# An antibody Fv against a Bacteroides DUF3853 family protein

The starting design was an antibody Fv that sat across a largely helical face of a DUF3853 family protein from Bacteroides, with its heavy CDR3 on a hydrophobic patch. All structures here were modelled, and the binding outcomes are predictions drawn from them, not measurements.

Target: MIGAERIPDDTPLFKLTVGELKTFIESIIPQAPVTKEKKYVYGYKGIAEIFQCSLSKAQSIKMSGAIDKAIIQTGRIIKVDVDLALKLLQK

Starting design: VH: QVQLQQSDAELVKPGASVKISCKASGYDYKDKGSHWAKQKPEQGLEWIGYIDTDDGETKYNEKFKGKATLTADKSSSTAYMQLNSLTSEDSAVYFCKRFIPDHWGQGTTLTVSS VL: DIQMTQSPASLSVSVGETVTITCRASENINFFVAWYQQKQGKSPQLLVYATDNLADGVPSRFSGSGSGTQYSLKINSLQSEDFGSYYCQHTFDGTMTFGGGTRLEIK

The predicted pose of the binder on its target:
Amino acid sequence: MIGAERIPDDTPLFKLTVGELKTFIESIIPQAPVTKEKKYVYGYKGIAEIFQCSLSKAQSIKMSGAIDKAIIQTGRIIKVDVDLALKLLQK
Amino acid sequence: QVQLQQSDAELVKPGASVKISCKASGYDYKDKGSHWAKQKPEQGLEWIGYIDTDDGETKYNEKFKGKATLTADKSSSTAYMQLNSLTSEDSAVYFCKRFIPDHWGQGTTLTVSS
Amino acid sequence: DIQMTQSPASLSVSVGETVTITCRASENINFFVAWYQQKQGKSPQLLVYATDNLADGVPSRFSGSGSGTQYSLKINSLQSEDFGSYYCQHTFDGTMTFGGGTRLEIK
Repeated sequence: MIGAERIPDDTPLFKLTVGELKTFIESIIPQAPVTKEKKYVYGYKGIAEIFQCSLSKAQSIKMSGAIDKAIIQTGRIIKVDVDLALKLLQK
Repeated sequence: QVQLQQSDAELVKPGASVKISCKASGYDYKDKGSHWAKQKPEQGLEWIGYIDTDDGETKYNEKFKGKATLTADKSSSTAYMQLNSLTSEDSAVYFCKRFIPDHWGQGTTLTVSS
Repeated sequence: DIQMTQSPASLSVSVGETVTITCRASENINFFVAWYQQKQGKSPQLLVYATDNLADGVPSRFSGSGSGTQYSLKINSLQSEDFGSYYCQHTFDGTMTFGGGTRLEIK
């Protein structure tokens, strides 16, 4: 029977399963910021895919400057940090 | 605060039309798109389409072309969905949502009964 | 057309257990996956977007992962408020498709 209750602090370690111990350890280690793979998209098509909008709306978003901090532009190539772009527009 | 307020529940007869509204407040200009979804009881969510409330540009799921017509009033930040030629298959909860920030209206229940 | 196959369709589990819900896309959707929680009678609520970004206010016991065609939502140390329905959604290629949903029930 597994209820909603936390493992009591006075539980002897030998009473824990390996799974319970693993779960407990994971819960007290600060969830290390999961090192997320950087996600990139390119051009106005990429912006439109991020924001679920038309190409013309994607151009408007880019021209507004709202996601400038997420844009890495090397010459003619518009490269966008997906996670940062999404966070910038969620504000 | 972003808020999406949908119009009240509707009880209508087969063959009629209904227009559901979705008024946005608390948004800035960053996301003007309005998406619409349908959810029948005991069924999942279906995407209906999208409208940009600024310029009226639309995109539809092919399944809903002819059934749904999306419009918008830019000055009031209100999107509308008209459903035509209603049948019992159109009885569902209809949601509007904005993608950024991700926010959903409260839902509008449509009941089509004879 | 990109299909999303969500599994399991329903799951009966106890509080404190760890749950994994899976969505498989019919083709590569390039990390454009969102996960929603929906309580009966309520609007869906975003949990995770772009595969592994936790939405604001969502407890850290939720996490997303995956790549290519296979994506997962994981709920660690399930709490009583976590019961309800869960949906994946792809947002790739200018369209949206939801998975069939997973009803998570208390055992």

Numbering is sequential along each chain rather than by an antibody scheme, and binder residues are marked heavy or light.

Heavy F99 and I100 lay against target F51, with heavy I100 also reaching target L89 and Q90. Heavy H35, light T91 and light M96 gathered around target Q52. On one flank, heavy D52 and D54 paired with target K57; on the other, light D52 paired with target K39, and light N53 hydrogen-bonded to target K36 and D83.

## The hydrophobic patch around target F51

With Y to S at heavy position 29 and F to L at heavy position 99, predicted binding stayed level. Neither residue at heavy 29 engaged the target, while the leucine kept the phenylalanine's contact with target F51 and added Q52. The starting design remained the parent sequence.

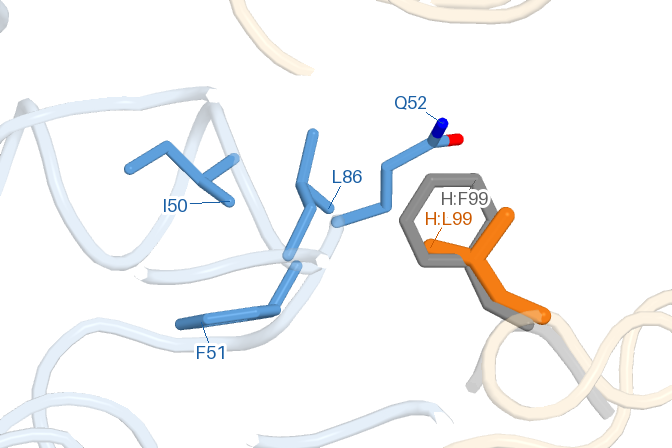
Heavy F to L at position 99, with the old side chain gray, the new one orange, and target I50, F51, Q52 and L86 blue. These views use one predicted model apiece and draw its polar contacts as dashes; only those that persist from model to model count as bonds in the text.

In simulations of the complex, the variant with I to V at heavy position 100 and P to R at heavy position 101 was predicted to bind more favorably than the parent sequence. The pose shifted, and the valine made a main-chain hydrogen bond with target F51 while still touching F51 and L89. The arginine traded proline's contact with target Q90 for a hydrogen bond to the L89 backbone. Both substitutions were carried forward.

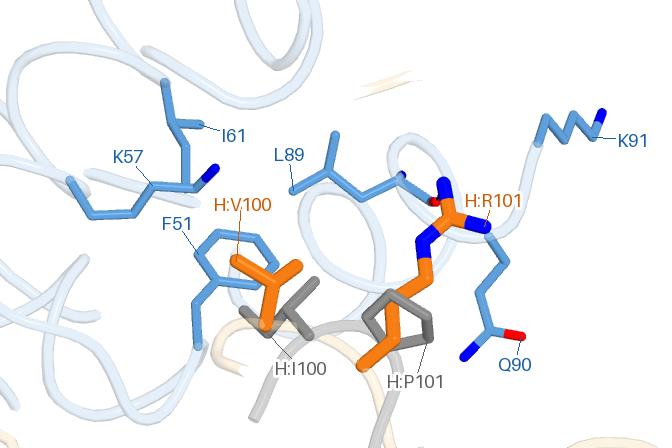
Heavy I to V at position 100 and P to R at 101, near target F51, L89 and Q90.

If tested, V back to I at heavy position 100 should come out level with the parent sequence. Isoleucine kept valine's contacts and also reached target I61. Either branched side chain seemed adequate, suggesting that the preceding gain owed more to the arginine. Valine stayed.

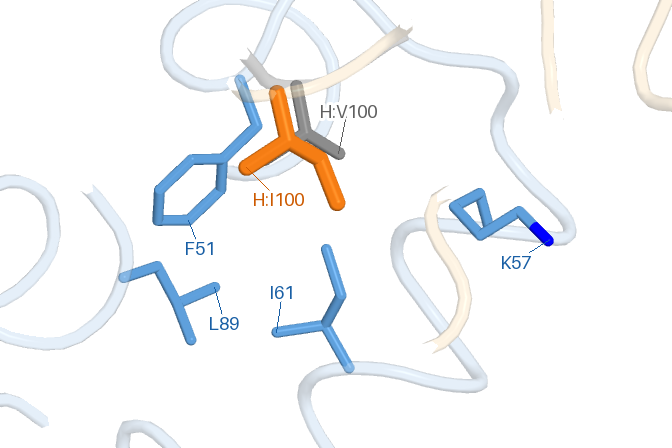
Heavy V to I at position 100, beside target F51, I61 and L89.

With K to L at heavy position 32 and R back to P at heavy position 101, predicted binding rose. The lysine had only grazed target K57, whereas leucine nestled among F51, K57, I61 and L89. Proline gave up the bond to target L89 and returned to Q90. Covering the hydrophobic patch plausibly outweighed that loss, though the substitutions were not separated. Both entered the parent sequence.

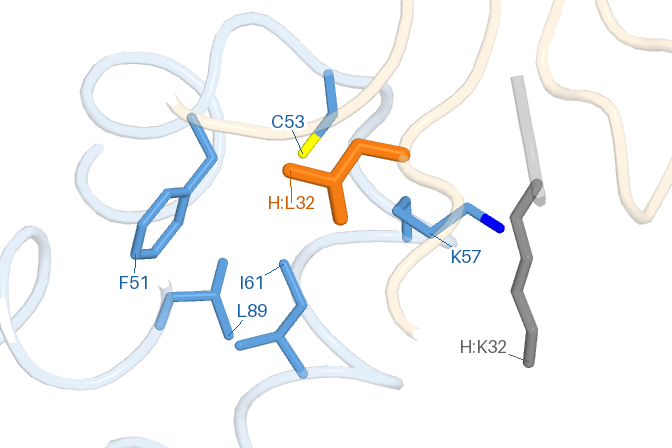
Heavy K to L at position 32, among target F51, K57, I61 and L89.

## Heavy CDR1 and light CDR2

In simulations, the variant with G to N at heavy position 33 and D to F at light position 52 was predicted to bind far less favorably than the parent sequence. No reliable pose emerged, and it was dropped. Phenylalanine could not replace the aspartate's salt bridges to target K36 and K39, and the glycine, though it made no lasting contact, may have been needed for loop shape. Either change could have been responsible.

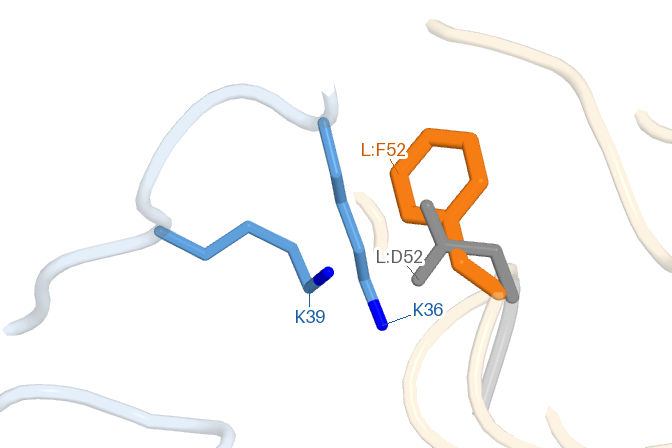
Light D to F at position 52, overlaid on the earlier pose with target K36 and K39.

L to V at heavy position 32 would be expected to test level with the parent sequence. The shorter valine held on to target F51 but no longer reached K57, I61 or L89, so F51 may have been the contact that mattered. Leucine was retained.

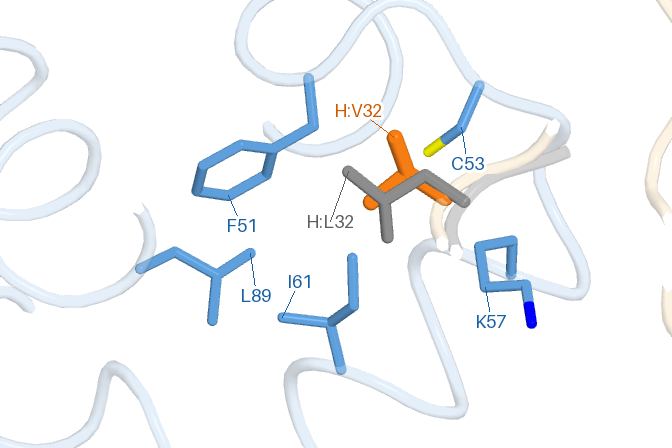
Heavy L to V at position 32, with target F51, K57, I61 and L89.

With A to D at light position 50, predicted binding fell sharply. The alanine had sat just within reach of target K39, V82, D83 and L86, and the variant could not be placed with confidence. A carboxylate probably fitted badly in a confined, partly hydrophobic spot beside another acid. Alanine stayed.

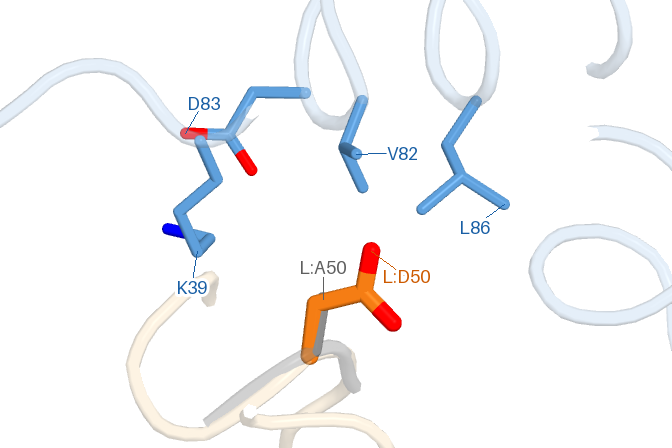
Light A to D at position 50, overlaid on the earlier pose with target K39, V82, D83 and L86.

## Target Q52 to K57 and the charged flanks

In the modelled complex, the variant with D to N at heavy position 31 and Y to W at heavy position 50 bound about as favorably as the parent sequence. Asparagine merely brushed target K57, where the aspartate's backbone had made a hydrogen bond. Tryptophan covered target C53 and S54 as tyrosine had, without the bond to the S54 backbone. Neither bond appeared essential, and neither substitution was kept.

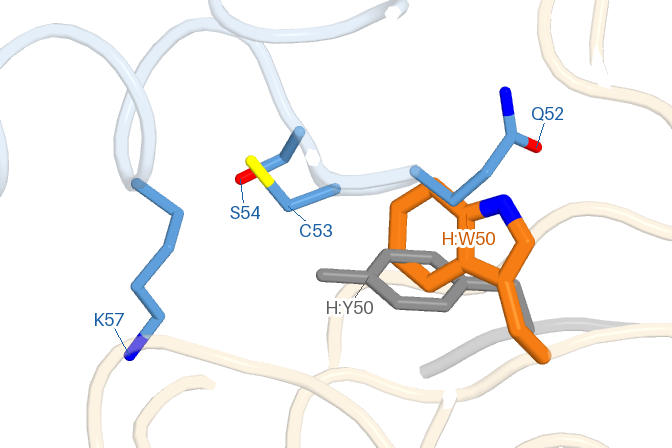
Heavy Y to W at position 50, beside target C53 and S54.

If tested, H to T at heavy position 35 with D to Q at light position 93 should match the parent sequence. Threonine lost the histidine's hydrogen bond to the target Q52 backbone, while light 93, previously unengaged, bonded through its own backbone to target E49. Loss and gain may have cancelled, and the parent sequence stood.

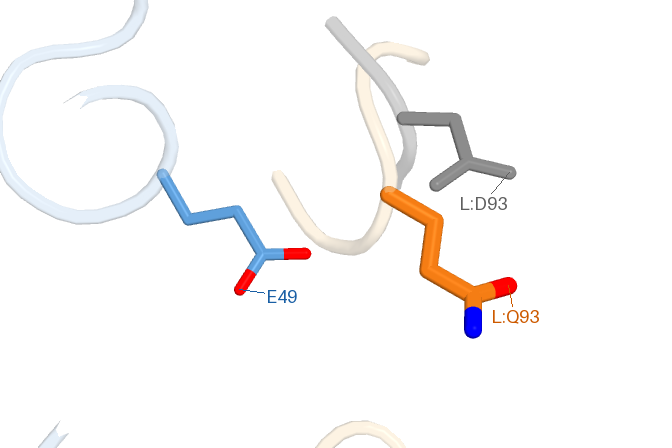
Light D to Q at position 93, with target E49.

With E to Q at heavy position 57 and D to E at light position 52, computed binding held steady. The heavy glutamate had only skimmed target S54 and S56, so little was lost when glutamine disengaged. The new light glutamate kept the salt bridge to target K39 but not K36, suggesting that the latter was dispensable. Neither was adopted.

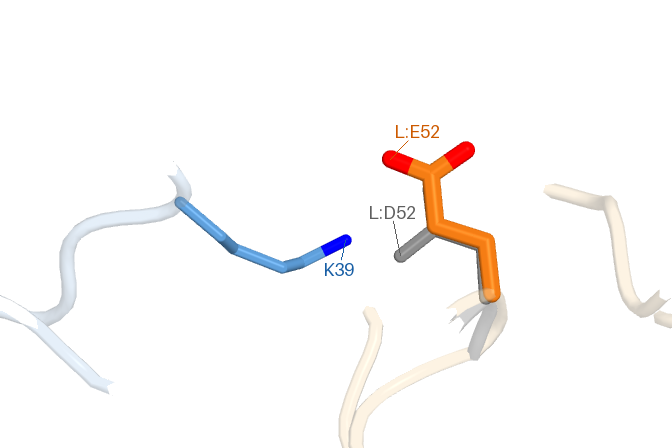
Light D to E at position 52, with target K39.

In simulations, the variant with D to L at heavy position 52 was computed to bind far less favorably than the parent sequence. The aspartate had hydrogen-bonded to target S54 and formed a salt bridge with K57. Leucine is similar in shape but can do neither, which probably explains why no convincing pose was found. Aspartate was retained.

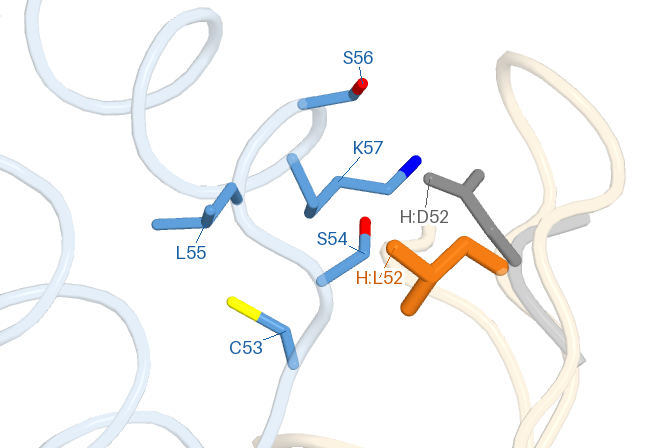
Heavy D to L at position 52, overlaid on the earlier pose with target C53 through K57.

If tested, N to R at light position 53 should come out ahead of the parent sequence. Asparagine's hydrogen bond to target D83 became a salt bridge, and the longer arginine also lay along target K39 and bonded to the E37 backbone. Light Y49 gained a hydrogen bond to target D83 as well. These gains apparently outweighed bringing a positive charge near target K36 and K39, and the arginine was carried forward.

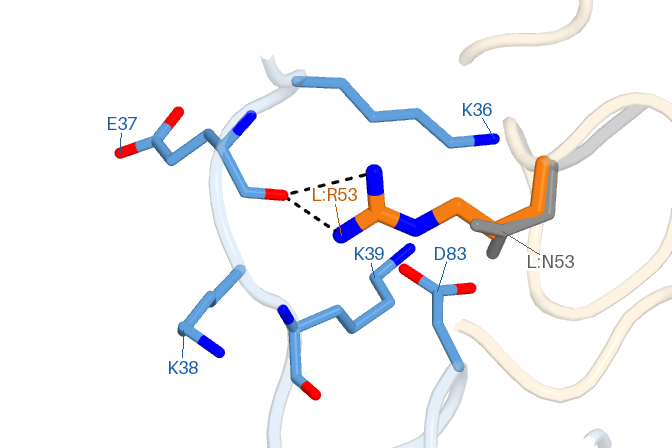
Light N to R at position 53, among target K36, E37, K39 and D83.

## Around target E49 and Q52

With F to Y at light position 32 and T to S at light position 91, predicted binding was essentially unchanged. The ring stayed on target E49, exchanging V41 for I50. Serine, like threonine, touched target Q52 and hydrogen-bonded to E49, now at its backbone. These conservative substitutions were not kept.

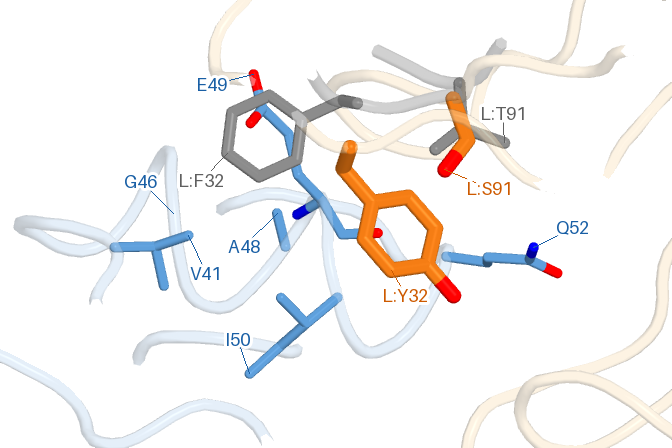
Light F to Y at position 32 and T to S at 91, near target V41, E49, I50 and Q52.

In simulations, the variant with H to Y at heavy position 35 and A to G at light position 50 was predicted to bind much less favorably than the parent sequence. It had no dependable pose and was discarded. The histidine had bonded to the target Q52 backbone, and the alanine's backbone to target K39. Since threonine had been tolerated at heavy 35, crowding by tyrosine or a loop loosened by glycine seemed likelier causes than losing the histidine's bond.

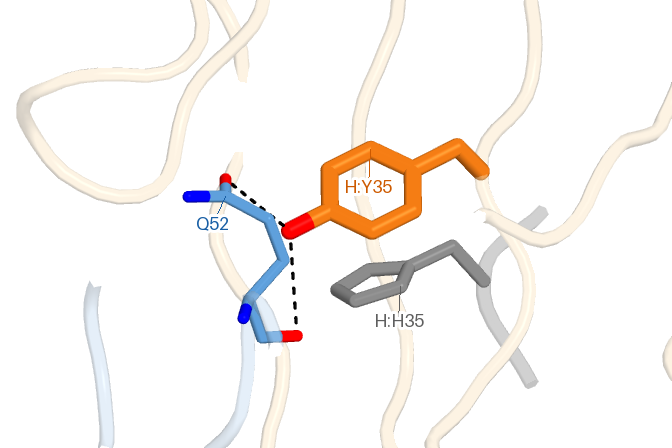
Heavy H to Y at position 35, with target Q52.

F to Y at light position 92 with M to W at light position 96 would be expected to test behind the parent sequence. Tyrosine still touched target E49 but lost the phenylalanine's backbone bond to it and its contact with K45. Tryptophan pressed against target Q52, which methionine had scarcely reached, and light Y36 lost its bond to that glutamine. The bulky indole may have disturbed this polar site; both substitutions were dropped.

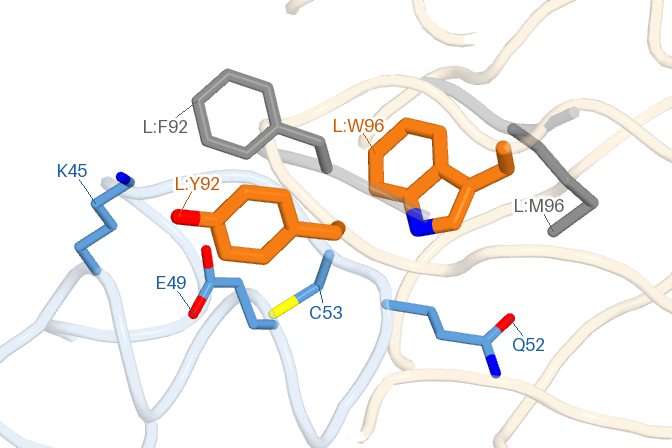
Light F to Y at position 92 and M to W at 96, near target K45, E49 and Q52.

With F to Y at heavy position 99 and T to S at light position 91, predicted binding stayed level. Tyrosine kept the ring against target F51, Q52 and L86, losing I50, while serine touched target Q52 without threonine's bond to E49. Preserving the central packing seemed sufficient, and the parent sequence was unchanged.

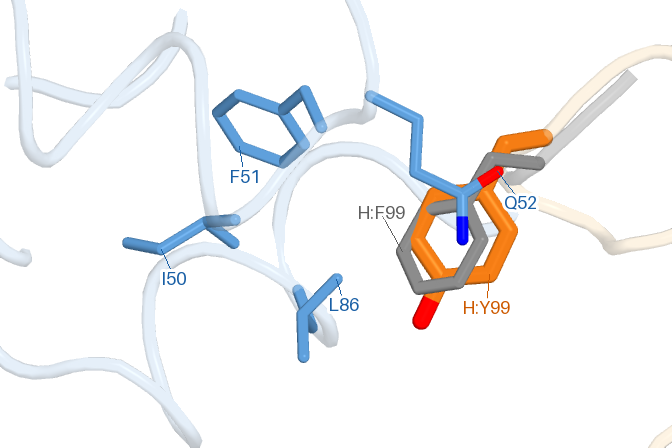
Heavy F to Y at position 99, among target I50, F51, Q52 and L86.

## Heavy CDR1 and target L89

In simulations, the variant with Y to F at heavy position 29 and L to Y at heavy position 32 was predicted to bind far less favorably than the parent sequence. It gave no trustworthy pose and was set aside. Heavy Y29 had only brushed target L89, whereas the leucine had fitted against F51, I61 and L89. A large, polar-tipped ring may not fit where leucine and valine did, although that substitution was not tried alone.

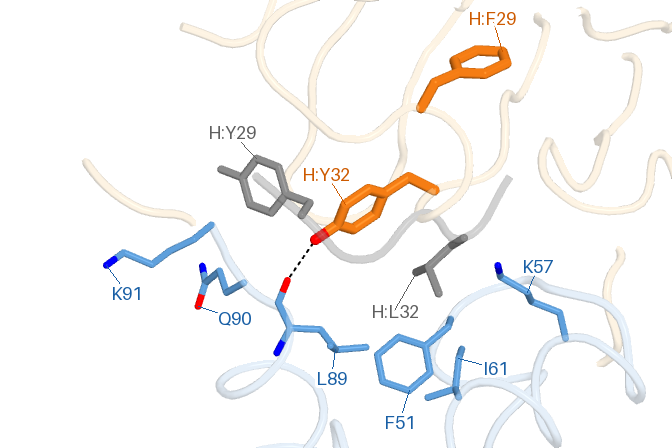
Heavy L to Y at position 32 and Y to F at 29, near target F51, I61 and L89.

If tested, K to I at heavy position 30 with F to I at light position 31 should come out ahead of the parent sequence. The lysine had made no lasting contact, but heavy I30 rested on target I61 and L89 and joined the latter in a main-chain hydrogen bond. Heavy D28 gained a similar bond with target K91. Light I31 gave up the phenylalanine's packing against target K39 and V41 and just grazed E49, while light F32 and A50 closed onto target K39. Fuller coverage of the hydrophobic patch is a plausible explanation, but the gain belonged to the pair, and both were kept.

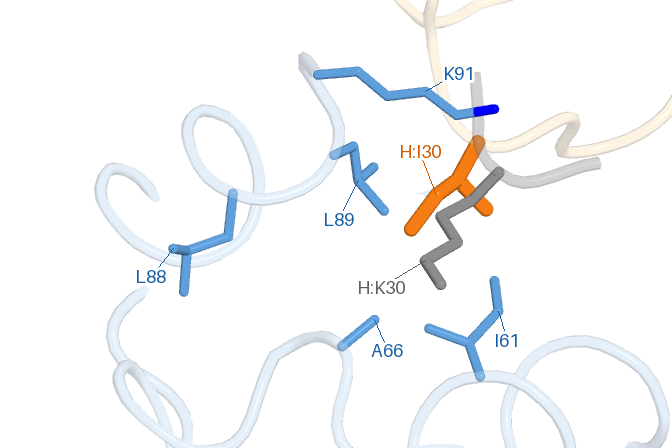
Heavy K to I at position 30, with target I61, A66, L88, L89 and K91.

## The whole interface

That variant was the best design, with far better predicted binding than the start and a confidently modelled interface. It carried heavy I30, L32 and V100, and light I31 and R53.

Final design: VH: QVQLQQSDAELVKPGASVKISCKASGYDYIDLGSHWAKQKPEQGLEWIGYIDTDDGETKYNEKFKGKATLTADKSSSTAYMQLNSLTSEDSAVYFCKRFVPDHWGQGTTLTVSS VL: DIQMTQSPASLSVSVGETVTITCRASENINIFVAWYQQKQGKSPQLLVYATDRLADGVPSRFSGSGSGTQYSLKINSLQSEDFGSYYCQHTFDGTMTFGGGTRLEIK

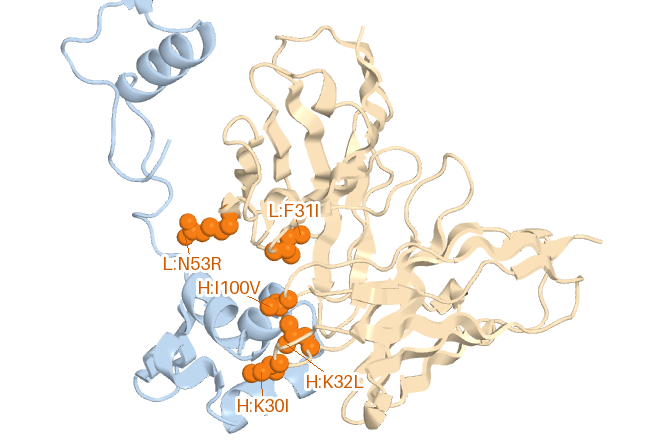
The final complex, with the target pale blue, the binder pale orange, and side chains that differ from the start as orange spheres.

The predictions favored covering target F51, I61 and L89 with medium-sized aliphatic side chains: isoleucine at heavy 30, leucine or valine at heavy 32, and valine or isoleucine at heavy 100. Heavy 99 accepted phenylalanine, tyrosine or leucine. On the flanks they favored complementary charge, with aspartate at heavy 52 for target K57, either acid at light 52 for target K39, and arginine at light 53 for target D83. Between these, target Q52 was held by hydrogen bonds from heavy H35 and K97 and light Y36 and Q89.

The clearest things to avoid were leucine in place of the acid at heavy 52 and an acid at light 50. Paired substitutions also argued, less directly, against bulky aromatics at heavy 32, heavy 35, light 52 and light 96. Overall, the models preferred a snug hydrophobic centre, room around target Q52, and matched charges on either side.